The target was the basic phospholipase A2 homolog Ts-K49b from Trimeresurus stejnegeri.

Target sequence: GVIELTKMFVQEMGKNALTSYSLYGCNCGPGGRRKPMDATDSCCHVHKCCYKKLTDCDPIKDRYSYSWVNKAIVCGEDNPCLKEMCECDKAVAIRFRENLDTYDKKKKINLKLFCKKTSEQC

Starting minibinder sequence: NEEEVKQFKKEAPQMKKNIKEVLKIRFGDQYSDEEIEARTEKQAKIAEKEEWAKLREKIKENQ

Co-folded model of the target and the binder:
């Protein structure tokens, strides 16, 4: 659920980083799945696509188990839907961190009206 | 112990803020700001209760 995703983001990026992403680009925050502007924007698009695979669990409410071992996220969940959710969350947290070098402050607050209106397929 | 409780009280508001930002990032296209606030409050209470439980167990272990 969101509690686990939040902890993963903090573990990978630190406790103060998240406000930099809540309106970023065309895919972070409101506006649905649109053509990504850059690698950071693509992180949000990919994660939205990853959650579409979850049919039997709630990505906000449902809890799953993971471990922080040697500064790495390890998913330990046996339920198939919760395992997939954990892997989606792990992947996006790492992907945000990996793309910090191309993060663009000019895209931090992006008006979604200027994004291509057609949905971008997974 | 008093230092661990002080640290917890500093971190709880930050965790709630972080939950809100994650909900905005991932679900801002699905929920209004009011719905995000409501879901943040519910999830933050759950997370806070868990962290209090962990702190209580740590204190018992050290005594």

All structures and effects on binding described here were computed, so they are plausible estimates rather than measurements.

## Mutant 1: F27Y and R39K

Binder F27, in helix 1, touched target Y51, P59 and I60, while binder R39, in helix 2, also reached I60. With F27Y and R39K, predicted affinity hardly moved, and the starting design was retained. Y27 lost target P59 but the other contacts survived, which probably made these conservative substitutions tolerable.

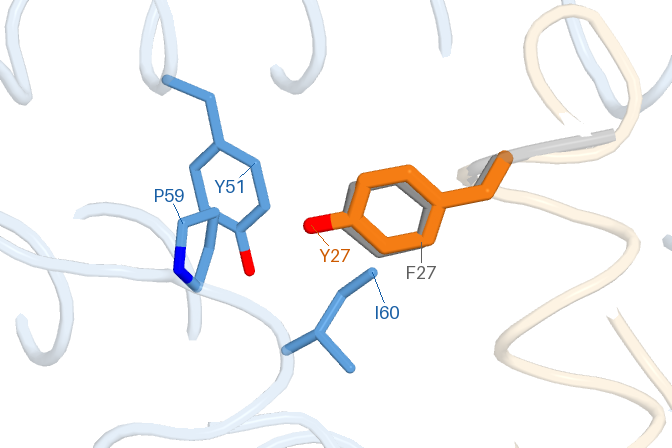
F27Y, with the old side chain in gray, the new one in orange, and target Y51, P59 and I60 in blue. Throughout, dashed lines are the polar contacts of just the one model drawn; only those that persist from model to model count as bonds in the text.

## Mutant 2: I19F and K54Y

I19F enlarged a helix 1 residue resting against target T6, and K54Y removed a helix 2 positive charge near target K7. The mutant ranked far lower and could not be placed reliably on the target. The ring at position 19 may have fitted poorly, though neither substitution was isolated.

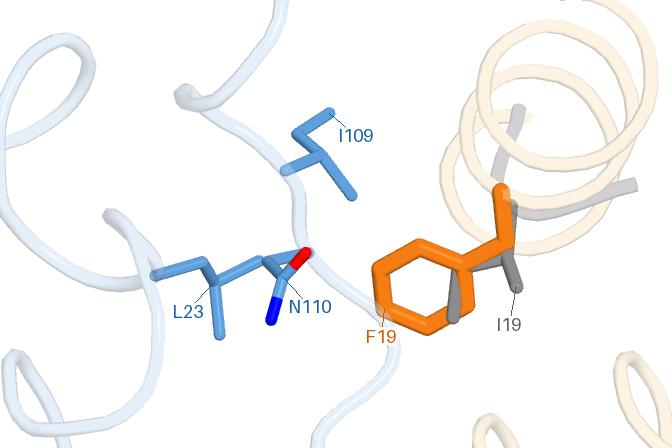
I19F, with the old binder overlaid on the new pose, beside target L23, I109 and N110.

## Mutant 3: L23M and E51Q

Binder L23 lay against target V2 and I60, and binder E51 formed a salt bridge with target K7. L23M with E51Q ranked about the same and was not kept. Methionine preserved both hydrophobic contacts, whereas glutamine lost the bridge, suggesting that this charge pair was dispensable.

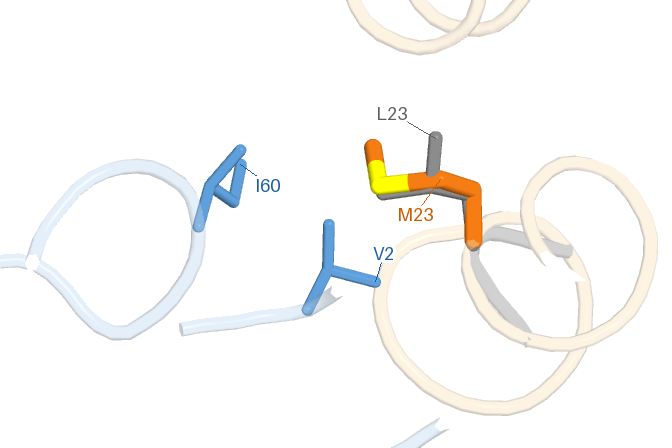
L23M beside target V2 and I60.

## Mutant 4: I19Y and Y31F

I19Y placed a ring at the contact with target T6, while Y31F removed a hydroxyl from a loop residue touching target I60. Predicted affinity fell steeply, and no dependable binding geometry emerged. As in mutant 2, crowding at position 19 was a plausible but unproven cause.

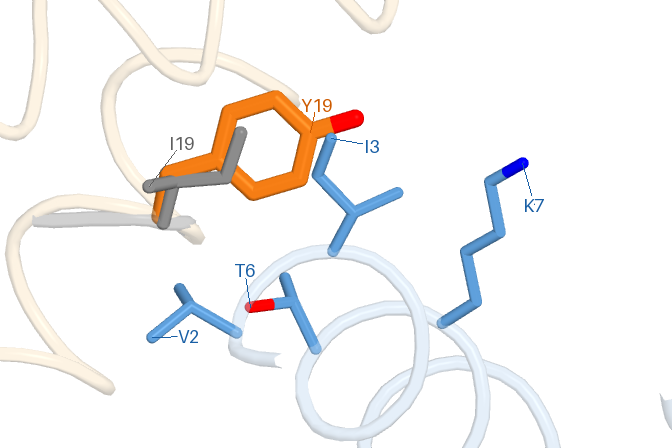
I19Y beside target V2, I3, T6 and K7.

## Mutant 5: I19L and R26Y

I19L reshaped the side chain facing target T6. R26Y replaced a helix 1 arginine that hydrogen-bonded to target H47 and touched target K48 and Y51. This pair ranked lower. Leucine reached target V2, I3 and T6, while tyrosine lost the hydrogen bond and met target L5, F9, C44, H47 and F96. These added hydrophobic contacts did not explain the decline.

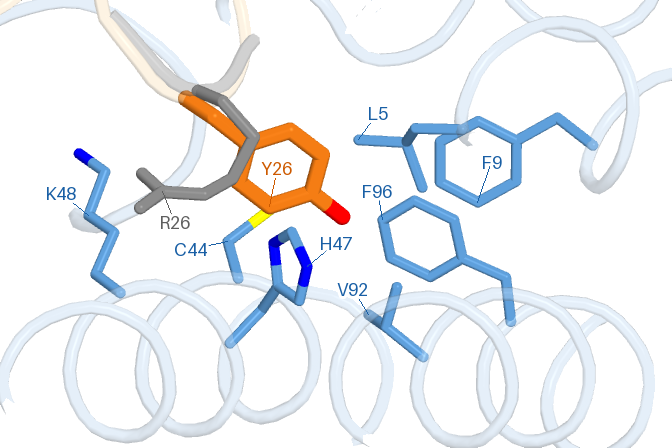
R26Y among target L5, F9, C44, H47, K48, V92 and F96.

## Mutant 6: K24Q

K24Q removed the charge from a helix 1 residue lying against target S22. Predicted affinity held steady, so the starting design remained the best design so far. Glutamine only grazed target S22 and G29, implying that the lysine contact had contributed little.

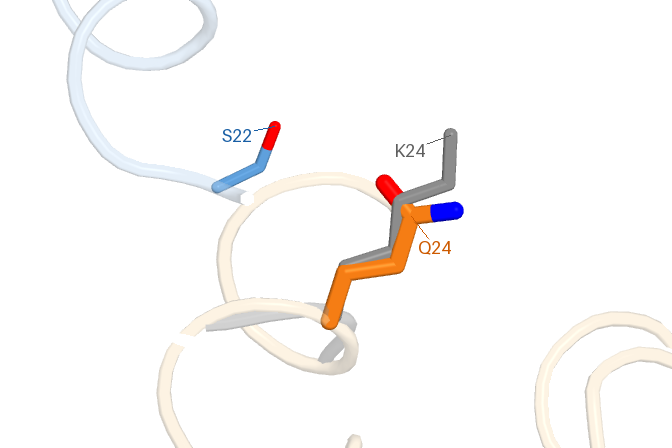
K24Q beside target S22.

## Mutant 7: Q43W

Binder Q43, in helix 2, touched target V2. Q43W ranked far lower, leaving no trustworthy model of the complex. The bulky indole was perhaps hard to accommodate at this contact.

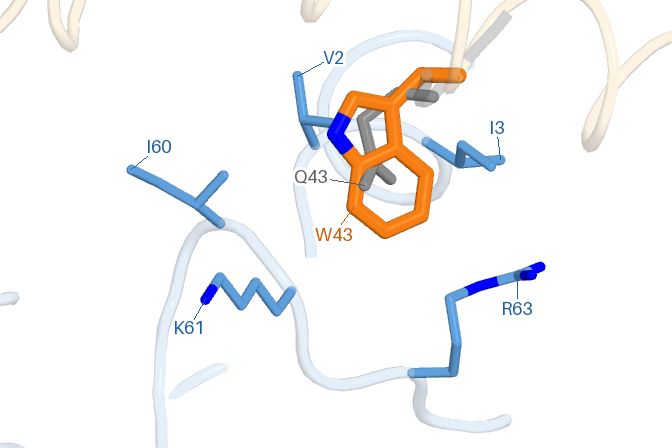
Q43W beside target V2, I3, I60, K61 and R63.

## Mutant 8: V22I and R26T

V22I enlarged a helix 1 residue seated among target V2, L5, T6, F9 and L18. R26T shortened the side chain that touched target H47, K48 and Y51. Predicted affinity rose, making this the best design so far.

I22 kept the same largely hydrophobic neighbours, T26 touched only target Y51, and binder I19 gained target V2. The extra carbon may have filled the patch more fully, and removing a positive charge near target K48 may have outweighed losing the hydrogen bond to H47. Neither substitution could be credited alone.

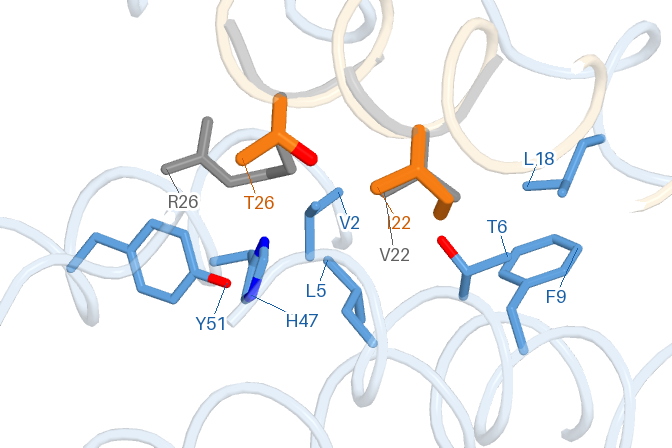
V22I and R26T among target V2, L5, T6, F9, L18, H47 and Y51.

## Mutant 9: Q14L and K24S

In helix 1, Q14 hydrogen-bonded to the backbone of target K15, and K24 touched target S22. Q14L with K24S left the ranking essentially unchanged and was set aside. Leucine still touched K15, and serine brushed target S22 and G29. A new salt bridge from binder E11 to target K15 possibly offset the lost hydrogen bond.

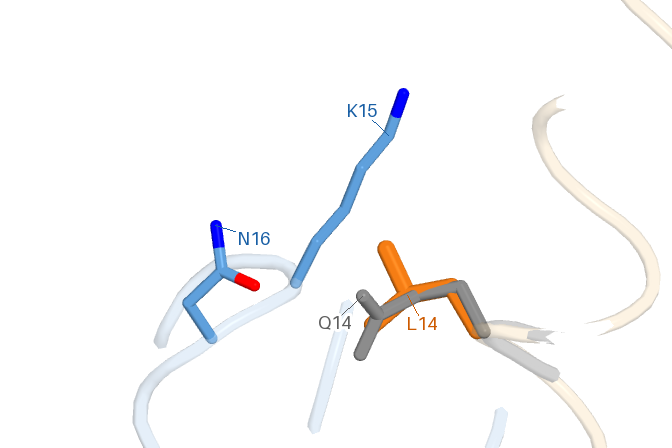
Q14L beside target K15 and N16.

## Mutant 10: N1Q and K24Q

N1Q changed the binder's first residue, which had no lasting target contact, and K24Q again replaced the lysine against target S22. The mutant ranked slightly higher, and both substitutions were carried forward. Q1 remained unengaged and Q24 only skimmed target S22 and G29, so the contacts left this small gain unexplained.

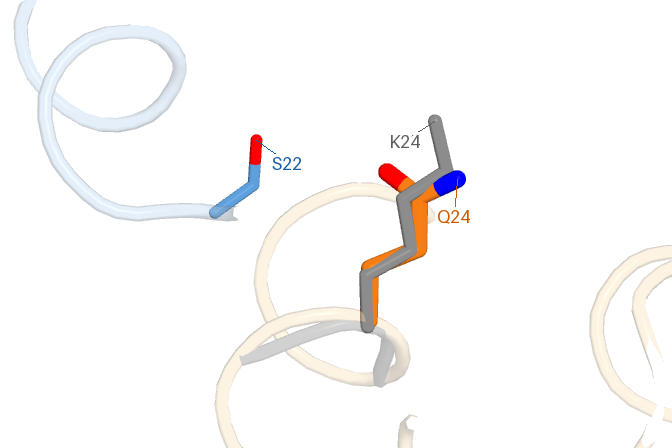
K24Q next to target S22.

## Mutant 11: I19N

Binder I19 now rested against target V2 and T6. With I19N, predicted affinity fell sharply, and the binder's placement became uncertain. A polar amide was presumably a poor replacement for isoleucine's branched hydrocarbon against this target helix.

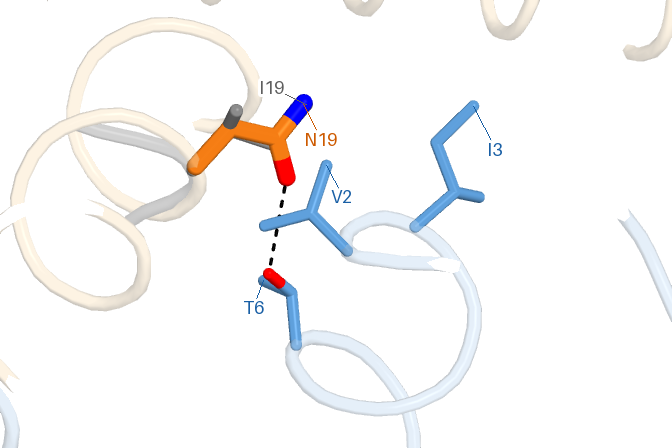
I19N beside target V2, I3 and T6.

## Mutant 12: I19F and I22K

I19F altered the contact with target V2 and T6, while I22K put a charge among target V2, L5, T6, F9 and L18. The result ranked far lower, with no reliable bound arrangement. Burying lysine is generally costly, but the ring at position 19 could also have been responsible.

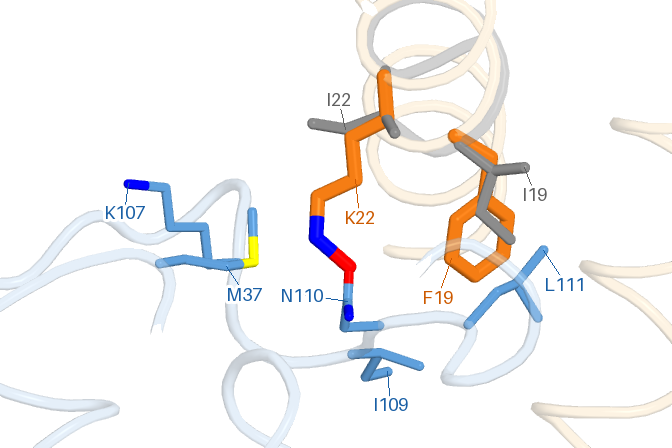
I22K and I19F, with the old binder overlaid on the new pose, beside target M37, K107, I109, N110 and L111.

## Mutant 13: Q24K and T26R

Binder Q24 lightly touched target S22 and G29, and binder T26 met target Y51. Q24K and T26R restored the original residues, and predicted affinity fell. K24 made only marginal contact, while R26 regained its hydrogen bond to target H47 and its place near target K48. Because K24Q had mattered little earlier, repulsion between R26 and K48 was the likelier cause.

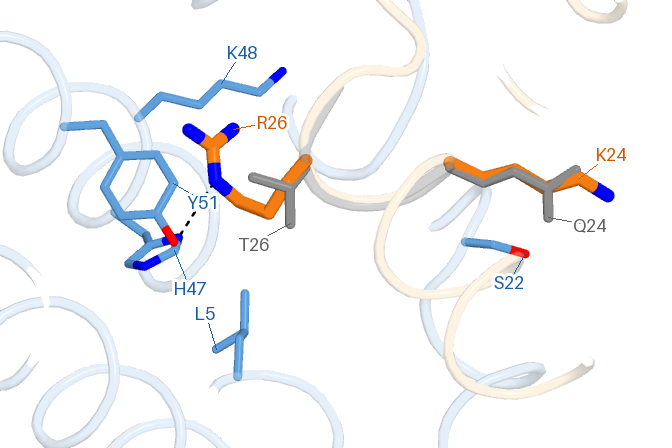
T26R and Q24K among target L5, S22, H47, K48 and Y51.

## Mutant 14: F8L

Binder F8, in helix 1, had no persistent contact with the target. F8L ranked slightly higher and became the best design so far. Leucine made no steady contact either, so the interface offered no explanation, although leucine's greater preference for helices might have helped.

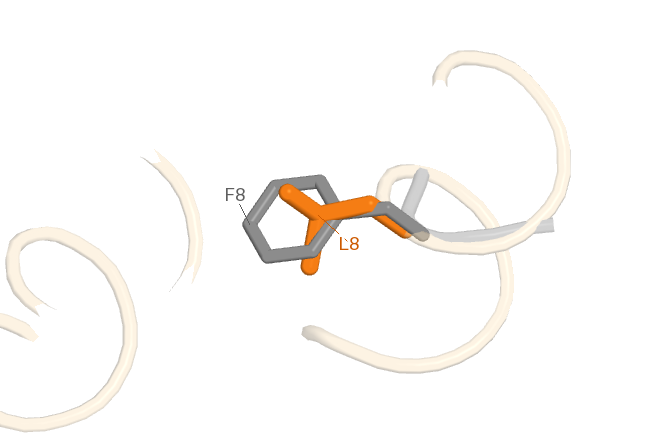
F8L, with no target residue near enough to be drawn.

## Mutant 15: I19H

I19H put an imidazole where isoleucine met target V2 and T6. It ranked lower. Histidine touched target V2, I3 and T6, but binder M15 lost target T6 and K7, and binder I22 lost target V2. The polar ring seemed to disturb its neighbours' packing.

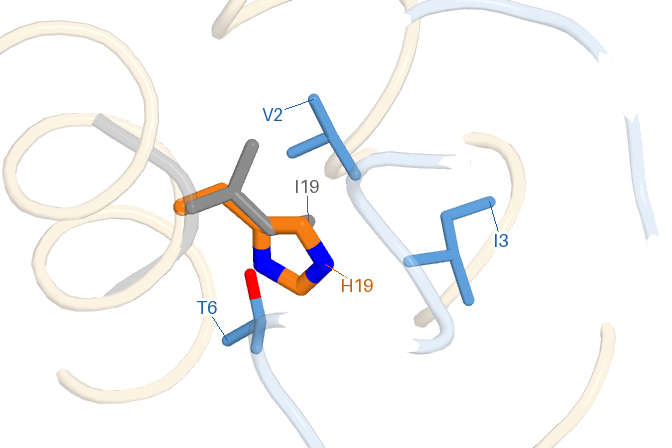
I19H beside target V2, I3 and T6.

## Mutant 16: Q43W

Q43W again replaced the glutamine touching target V2, now in the updated binder. Predicted affinity fell slightly. Tryptophan reached target V2, I3, I60 and K61, but binder L23 and R39 lost I60, and binder E11 lost its bridge to target K15. The indole apparently displaced existing contacts. The penalty was much milder than in mutant 7, suggesting that its size depended on the surrounding sequence.

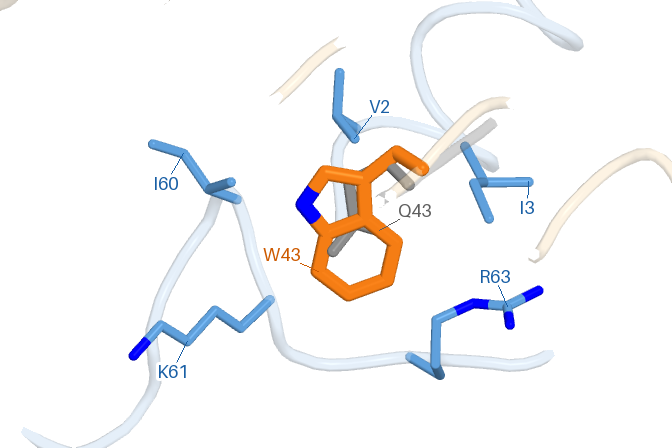
Q43W among target V2, I3, I60, K61 and R63.

## The final design

Mutant 14 was the best overall. It carried N1Q, F8L, V22I, K24Q and R26T, ranked far higher than the start, and had a confidently predicted interface.

Final sequence: QEEEVKQLKKEAPQMKKNIKEILQITFGDQYSDEEIEARTEKQAKIAEKEEWAKLREKIKENQ

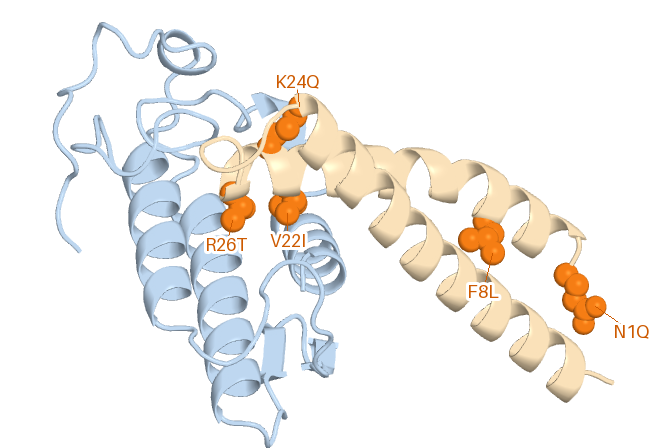
The final complex, with the target in pale blue, the binder in pale orange, and side chains differing from the start as orange spheres.

The predictions favored a hydrophobic face on binder helix 1, with M15, I19, I22 and L23 covering the target's N-terminal helix, and F27 meeting target Y51, P59 and I60. Binder Q43, I46 and A47 covered target V2 and I3 from helix 2. Around this core, binder Q14, N18, E21 and the I25 backbone supplied hydrogen bonds, while binder E11, D29, E50 and E51 paired with target K15, K48, R63 and K7, respectively. Most of these polar contacts went untested, and those of Q14 and E51 appeared replaceable.

The preferred binder combined isoleucines at 19 and 22 with a small, neutral threonine at 26, while position 24 tolerated several polar side chains. The predictions argued against polar or aromatic residues at 19 and tryptophan at 43. With less certainty, because the substitutions came in pairs, they also disfavored leucine at 19, lysine at 22, and arginine or tyrosine at 26.